Side-chain swaps in a minibinder against a tetratricopeptide repeat protein

The surface covered by the binder was almost entirely helical, a mixture of hydrophobic, polar and charged side chains on a tetratricopeptide repeat-containing protein from Dysgonomonas macrotermitis. The binder was a miniprotein of 65 residues. All structures and effects on binding described here were computed, and none was measured in a laboratory.

Target sequence, possibly one domain of the protein: MEKYFTLDQINEYNRHLEDLETQIEHSESKEPYSSFHYYLYSKLTEINNLKSDNPSLELVAARIYSLIAGYDREYPAIYNNLGCVLFRFAKFTNDFTDYNEEIKQLLFKSEEMSNQIAAYNLACYYSFINRKEESLKWLRLMASKSYNKPTTTIDREMLENDSDFNNIKYEPEFGEFLEKYYSHASVSD

Starting binder sequence: MKLNPFDRIFLSAARRYLRKLLERGRIEEAREFLEIHGDFLVRNDEGVVELAREYGLEEFIERYR

Computed backbone of the complex, before any changes:
């Protein structure tokens, strides 16, 4: 823990989390993107910017997503984001066997709710655990299915540079996937 | 505080991680973990309370219960 945070920083973070919980519990506001929303997302940004491999910090992110879900549980991004936090947590602890089912069910749920990035993350998950055929299946589905909600644009550079694909990115089938769905075509002239 | 469905997922993951730390003798890391998460875990998960008793971490039970 001291490698990435001092005890004082941890204690300050816990005080802020308690304050957020209290504000959410006592909120009668119909403005879900009020100061609570910004405060929660500012804390997620802070954790991400530390670029820490600390499993306890990943679970802080999971705790923040659970608070948001208590407020807005029909949002597909929440299922994806919690699944991703558990995936990172499993990587940092090198302990996938204890969390595989939860990761999959959360990402499946988010993709069922038409979240394209959840299909991307399922492909990452299966590639990371060395399940090439399942990973390629999700990549093809991600690229071919019509998703209803706006998502972050998934492009060839993102796919080629994501280290979660290291187990499959030199396989012929991965290159074939990229040429079929993400060829180097000009978007504008 | 009323638990939502995602709180159950969080509680299960956190309890299993704490158990792994304790079973592997990583007590100082388990204490740091409980400094961060102990209030929520001890108040809401009897499995964490049982782990704390089993491994001599009752100060966290007393602190949060």
């Amino acid at each position: 823990m001291e490698k990435y945070f001092t005890l004082d920083q941890i204690n300050e973070y816990n005080r802020h989390l308690e304050d957020l919980e209290t504000q959410i519990e006592h909120s009668e506001s119909k403005e879900p993107y009020s100061s609570f929303h910004y405060y929660l997302y500012s804390k997620l940004t802070e954790i991400n910017n530390l670029k820490s491999d600390n499993p306890s910090l990943e679970l802080v992110a999971a705790r923040i997503y659970s608070l948001i879900a208590g407020y807005d549980r029909e949002y597909p991004a929440i299922y994806n984001n919690l699944g991703c936090v558990l995936f990172r947590f499993a990587k940092f602890t090198n302990d996938f066997t204890d969390y595989n089912e939860e990761i999959k069910q959360l990402l499946f749920k988010s993709e069922e709710m038409s979240n394209q990035i959840a299909a991307y993350n399922l492909a990452c998950y299966y590639s990371f655990i060395n399940r090439k055929e399942e990973s390629l299946k999700w990549l093809r589905l991600m690229a071919s299915k019509s998703y209803n909600k706006p998502t972050t644009t998934i492009d060839r550079e993102m796919l080629e540079n994501d280290s979660d694909f290291n187990n499959i990115k030199y396989e012929p089938e991965f290159g074939e996937f990229l040429e079929k769905y993400y060829s180097h075509a000009s978007v504008s002239d | 505080m009323k638990l939502n469905p995602f709180d159950r997922i969080f509680l299960s993951a956190a309890r299993r991680y704490l158990r792994k730390l304790l079973e592997r003798g990583r007590i100082e890391e388990a204490r740091e973990f409980l400094e961060i998460h102990g209030d929520f875990l001890v108040r809401n998960d009897e499995g964490v309370v049982e782990l704390a008793r089993e491994y001599g971490l009752e100060e966290f039970i007393e602190r949060y219960r």

Each variant was made by swapping binder residues in the best design so far, called the template, and was compared with it. The first template, the starting design, could not be placed reliably on the target.

When Ala14→Phe was introduced into the binder's first helix, predicted binding held steady. A methyl group became a large aromatic ring, but the binder's position remained uncertain and the swap was not kept.

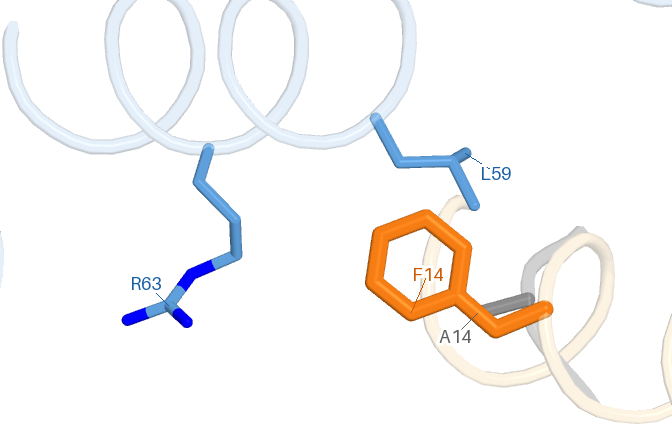
Ala14→Phe is shown with target Leu59 and Arg63, with the old side chain gray, the new one orange and target residues blue. Throughout, dashed lines are the polar contacts of just the one model drawn; the text goes by what most predictions agree on, which may be fewer bonds.

The Arg16→Tyr/Lys20→Gly variant was expected to bind more weakly than the template. It removed two positive charges from the first helix and added glycine, which tends to destabilize helices. Either might have mattered, but there were no dependable contacts to consult.

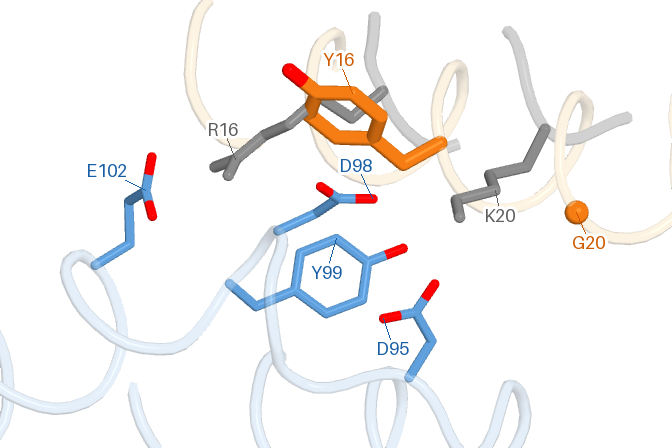
Arg16→Tyr/Lys20→Gly is shown with target Asp95, Asp98, Tyr99 and Glu102.

For Glu35→Met, the prediction was a binder on par with the template. Trading an acid in the second helix for a flexible hydrophobic chain left the placement unresolved, and Glu35 stayed.

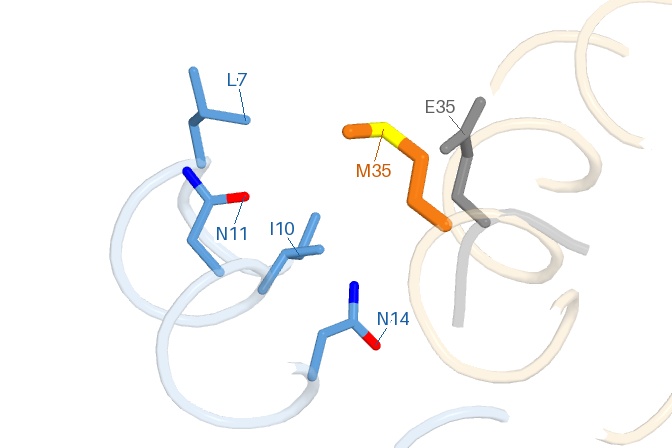
Glu35→Met is shown with target Leu7, Ile10, Asn11 and Asn14.

With Phe6→Asn/Glu32→Tyr in place, modelled binding was about unchanged. The first helix lost a ring and the second gained one, without settling the binder on the target. Neither swap was retained.

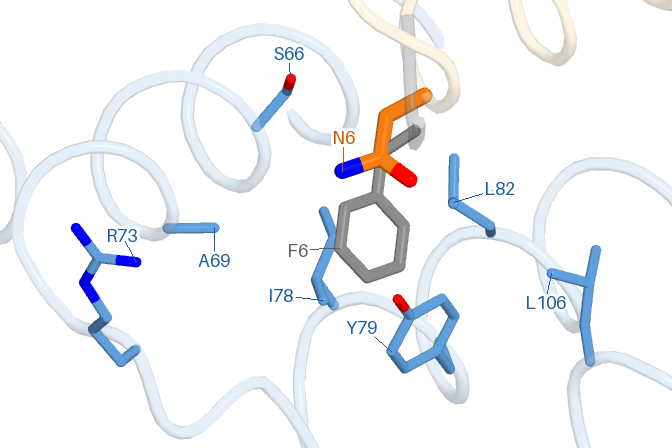
Phe6→Asn is shown with target Ile78, Tyr79, Leu82 and Leu106.

The Ala13→Asn variant was expected to lose affinity. Asparagine is more polar than alanine and less suited to a helix, either of which could have hurt at this first-helix site, although no trustworthy contacts were available.

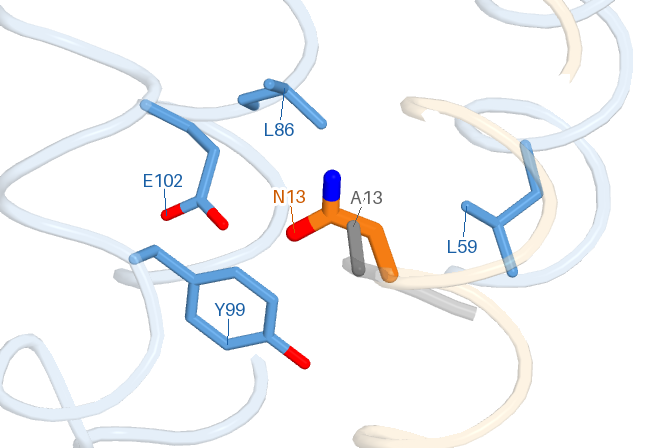
Ala13→Asn is shown with target Leu59, Leu86, Tyr99 and Glu102.

His37→Phe/Phe40→Arg gave a binder predicted to be level with the template. This variant could be placed, with Phe37 in its second helix against target Ser56, Leu59 and Val60. Binder Arg40 formed a salt bridge with target Glu21 but also lay against target Arg63, where like charges may have offset the benefit. The template stayed as it was.

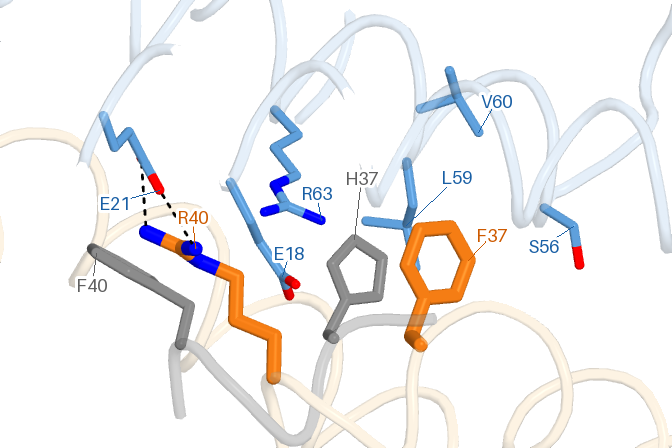
His37→Phe/Phe40→Arg is shown with target Glu21, Ser56, Leu59, Val60 and Arg63.

When Tyr17→Lys/Glu32→Met was introduced, predicted binding declined. A ring in the first helix became a positively charged chain, and the second helix lost an acid. With no reliable placement, contacts could not explain the loss.

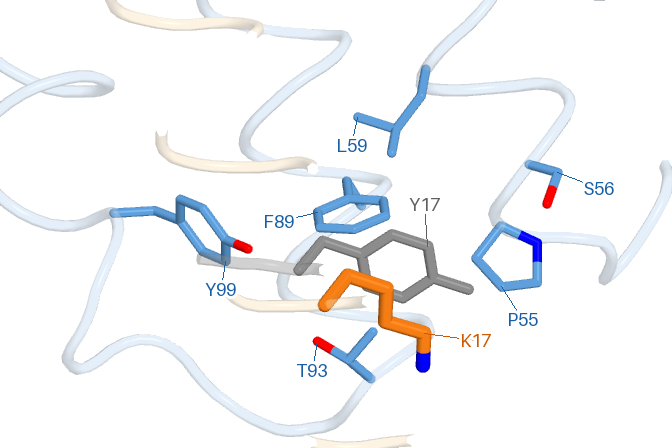
Tyr17→Lys is shown with target Pro55, Phe89, Thr93 and Tyr99.

The Ile9→Glu/Ser12→Ala variant was expected to bind less well than the template. Both swaps lay in the first helix. Placing a charge at a hydrophobic position was a possible cause, but the complex was too uncertain to tell.

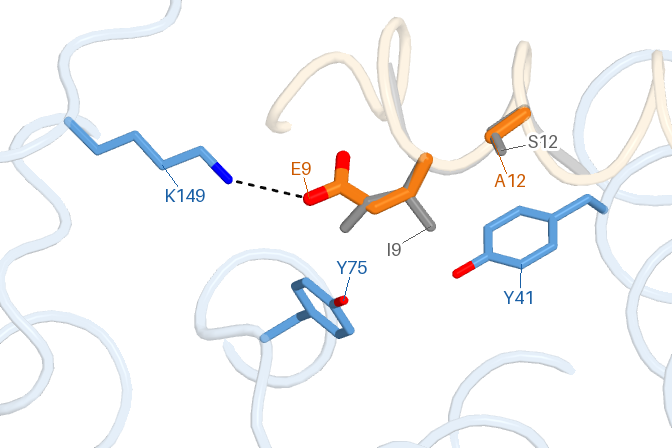
Ile9→Glu/Ser12→Ala is shown with target Tyr41, Tyr75 and Lys149, with the old binder superimposed on the new pose.

For Tyr17→Arg/Phe40→Pro, the prediction was a looser binder. Two aromatic rings were removed, and proline, which lacks a backbone amide hydrogen, may have disturbed the second helix. The binder again had no well-defined position.

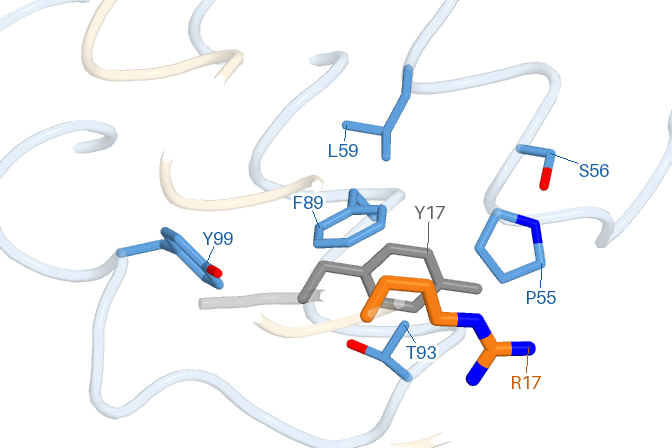
Tyr17→Arg is shown with target Pro55, Phe89, Thr93 and Tyr99.

When Pro5→Asp was introduced, computed binding held steady. Both residues generally suit the start of a helix, where this one sat. The placement stayed uncertain and the swap was set aside.

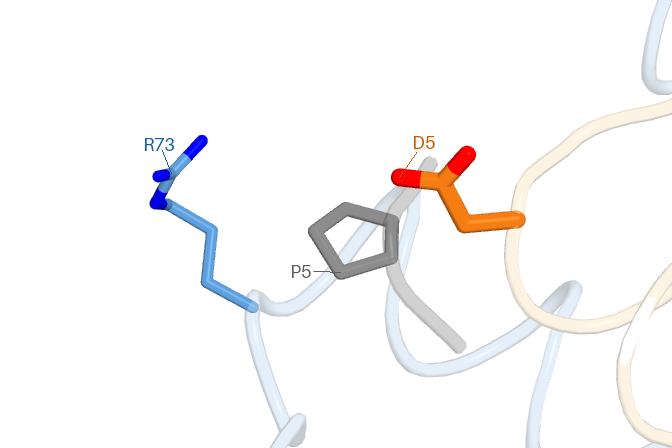
Pro5→Asp is shown with target Arg73.

The Ile9→Leu/Phe40→Gln variant was expected to stay level with the template. It adopted a defined position, with binder Leu9 against target Leu106 and binder Gln40 against target Arg63. These contacts brought no clear predicted advantage, so the starting design remained the template.

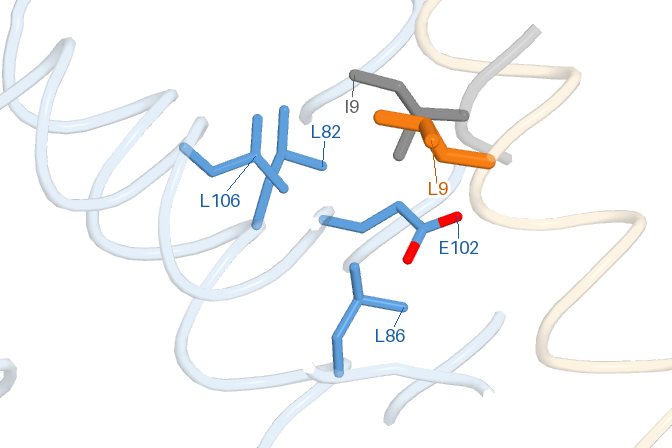
Ile9→Leu is shown with target Leu82, Leu86, Glu102 and Leu106.

Met1→Arg/Phe40→Tyr gave a binder predicted to be far tighter, and it became the template. Where the old residues had no assignable partners, Arg1 in the binder's terminal loop now rested against target Glu18, and binder Tyr40 lay on target Leu59 and Arg63. Arginine plausibly suited the acidic neighborhood, while tyrosine offered a ring with a polar tip to a partly hydrophobic, partly charged patch. Because the swaps came together, neither could be given the credit.

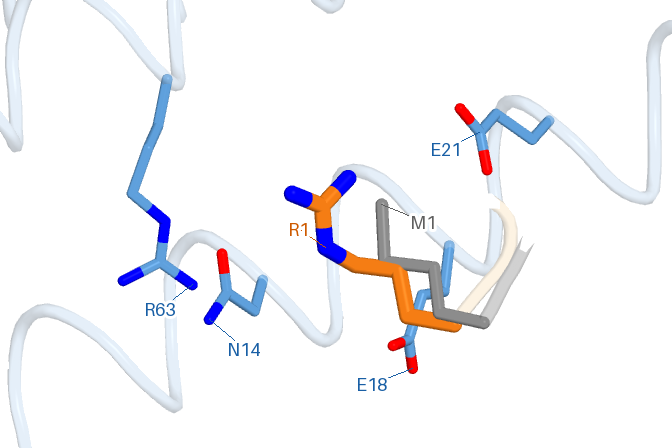
Met1→Arg is shown with target Asn14, Glu18, Glu21 and Arg63, with the old binder superimposed on the new pose.

When Tyr40→Arg was introduced into this template, predicted binding declined. The new side chain still touched target Arg63, but it lost the contact with target Leu59 and brought two positive charges close together. This single swap suggested that position 40 was better served by an uncharged ring that reached both residues.

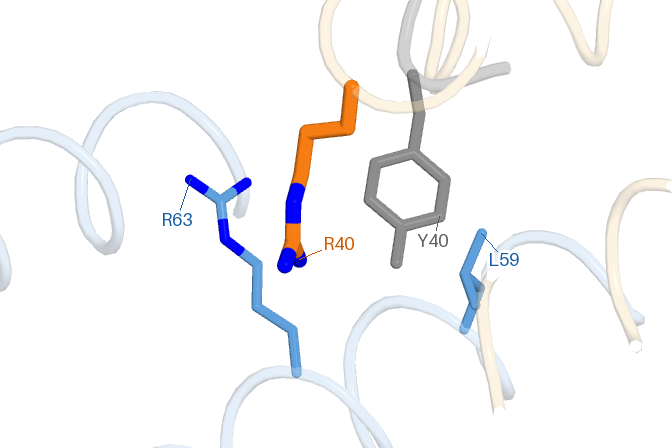
Tyr40→Arg is shown with target Leu59 and Arg63.

The Pro5→Glu/Tyr40→Trp variant was expected to bind more strongly, and both swaps were carried forward. Binder position 5 had no consistent partner before or after. Trp40 covered target Leu59 and Arg63 as tyrosine had, and binder Ile36 gained a contact with target Leu7. The broader indole ring may have seated the second helix better, although a contribution from Glu5 could not be excluded.

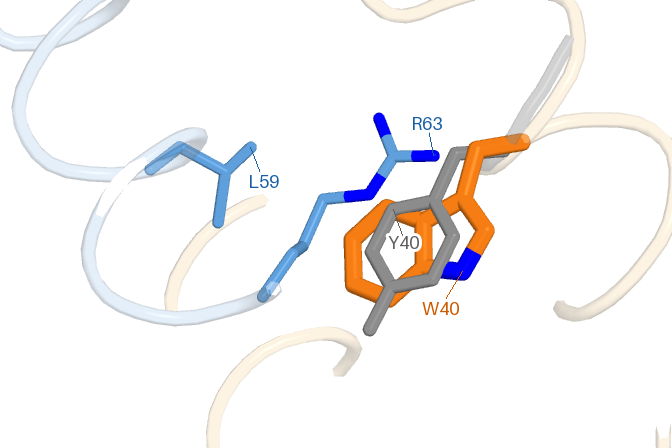
Tyr40→Trp is shown with target Leu59 and Arg63, with the old binder superimposed on the new pose.

For Asp7→Gly/Tyr17→Leu, the prediction was a looser binder than the template. Binder position 7, in the first helix, only grazed target Ser66 in either form. Binder Tyr17 had spanned target Pro55, Phe89, Phe92 and Thr93, whereas leucine kept Pro55 and Phe89 and added a backbone hydrogen bond to target Tyr99. Binder Arg1 also lost contact with target Leu67. Reduced packing, a helix loosened by glycine, or both could have been responsible.

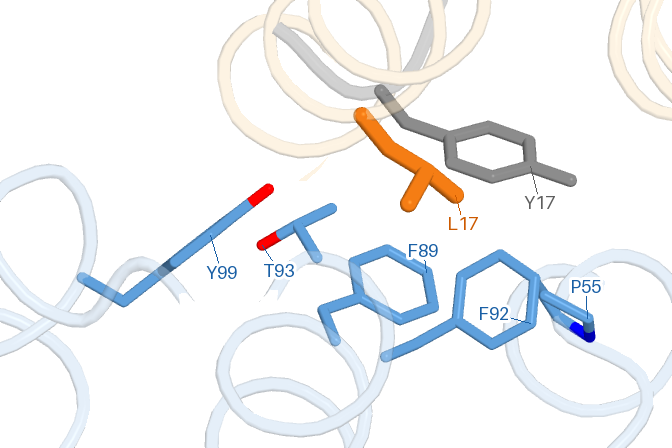
Tyr17→Leu is shown with target Pro55, Phe89, Phe92, Thr93 and Tyr99.

With Ala14→Met/Lys20→Asn in place, modelled binding fell sharply. Binder Ala14 had just brushed target Leu59 and Phe89, and methionine pressed against that leucine. Binder Lys20 had lain on target Thr93 and formed a salt bridge with target Asp95, while the shorter, neutral asparagine found no lasting partner. Binder Arg16 also parted from target Tyr99, and binder His37 lost its hydrogen bond to target Arg63. The missing charge pair was a plausible cause, but the bulk of methionine might also have shifted the interface.

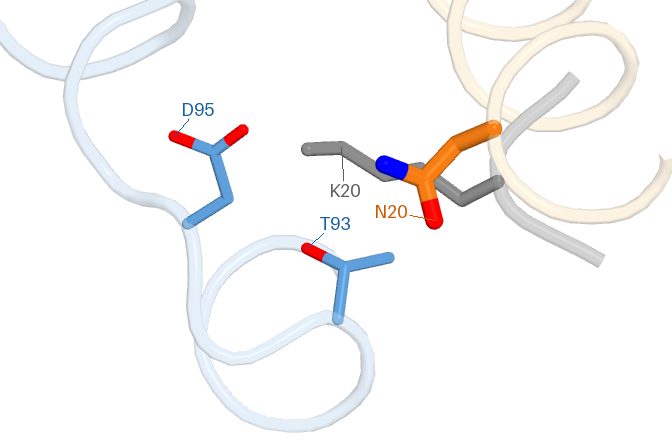
Lys20→Asn is shown with target Thr93 and Asp95.

The Tyr17→Asn variant was expected to bind more weakly than the template. The small amide retained target Pro55 and Phe92 but no longer reached target Phe89 or Thr93, and the hydrogen bond from binder His37 to target Arg63 disappeared. Made alone, this swap supported the inference that tyrosine's large ring was useful for spanning this mostly hydrophobic patch.

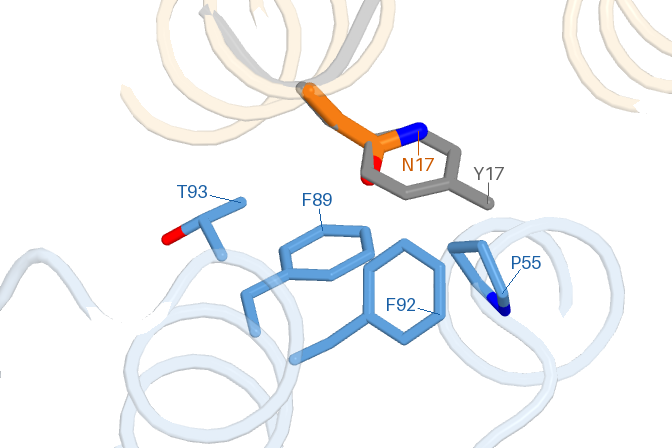
Tyr17→Asn is shown with target Pro55, Phe89, Phe92 and Thr93.

Ala13→Val gave a binder predicted to be tighter, and the swap was kept. Alanine had touched target Tyr99, while valine reached target Leu86 and Phe89 as well. Elsewhere, binder Glu5 gained a contact with target Tyr79, binder Tyr17 left target Phe92, and binder Lys20 and Arg24 lost their contacts with target Thr93. Fuller packing in a hydrophobic hollow probably outweighed those losses, a reading consistent with the earlier predicted decline for polar asparagine here.

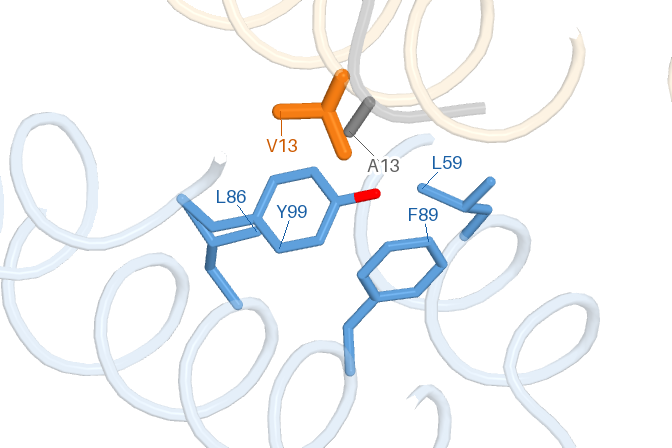
Ala13→Val is shown with target Leu59, Leu86, Phe89 and Tyr99.

The best design thus carried Met1→Arg/Pro5→Glu/Ala13→Val/Phe40→Trp. It was predicted to bind far better than the starting design, and its interface was modelled with confidence.

Final binder sequence: RKLNEFDRIFLSVARRYLRKLLERGRIEEAREFLEIHGDWLVRNDEGVVELAREYGLEEFIERYR

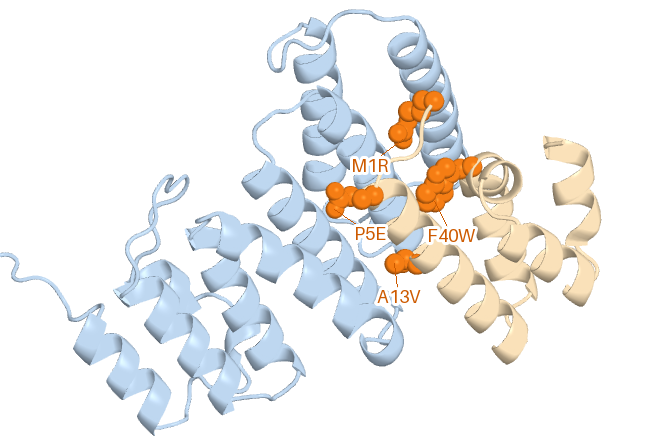
The final complex is shown with the target pale blue, the binder pale orange and the side chains that differ from the start as orange spheres.

Taken together, the predictions favored a binder whose first helix presented a hydrophobic face, with valine at position 13 against target Leu86, Phe89 and Tyr99, and tyrosine at 17 across target Pro55, Phe89 and Thr93. Binder Phe6 and Phe10 extended this face over target Leu82 and Leu106, though neither was tested alone. On the second helix, the favored designs had tyrosine or tryptophan at 40 against target Arg63, while binder Phe33 and His37 covered target Leu59 in the final model. A ring at 40 was apparently not sufficient by itself, since the starting design had phenylalanine there.

Around this core, the favored design met the target's acids with positive side chains. Binder Arg1 paired with target Glu21, binder Arg16 with target Glu102, binder Lys20 with target Asp95 and Asp98, and binder Arg24 with target Asp95, although no variant isolated these pairs. The predictions argued against asparagine at binder position 13, a small side chain at 17, and a positive charge at 40 beside target Arg63. Less certainly, because the swaps came in pairs, they also argued against removing Lys20, placing an acid at 9, or putting glycine or proline within the binding helices.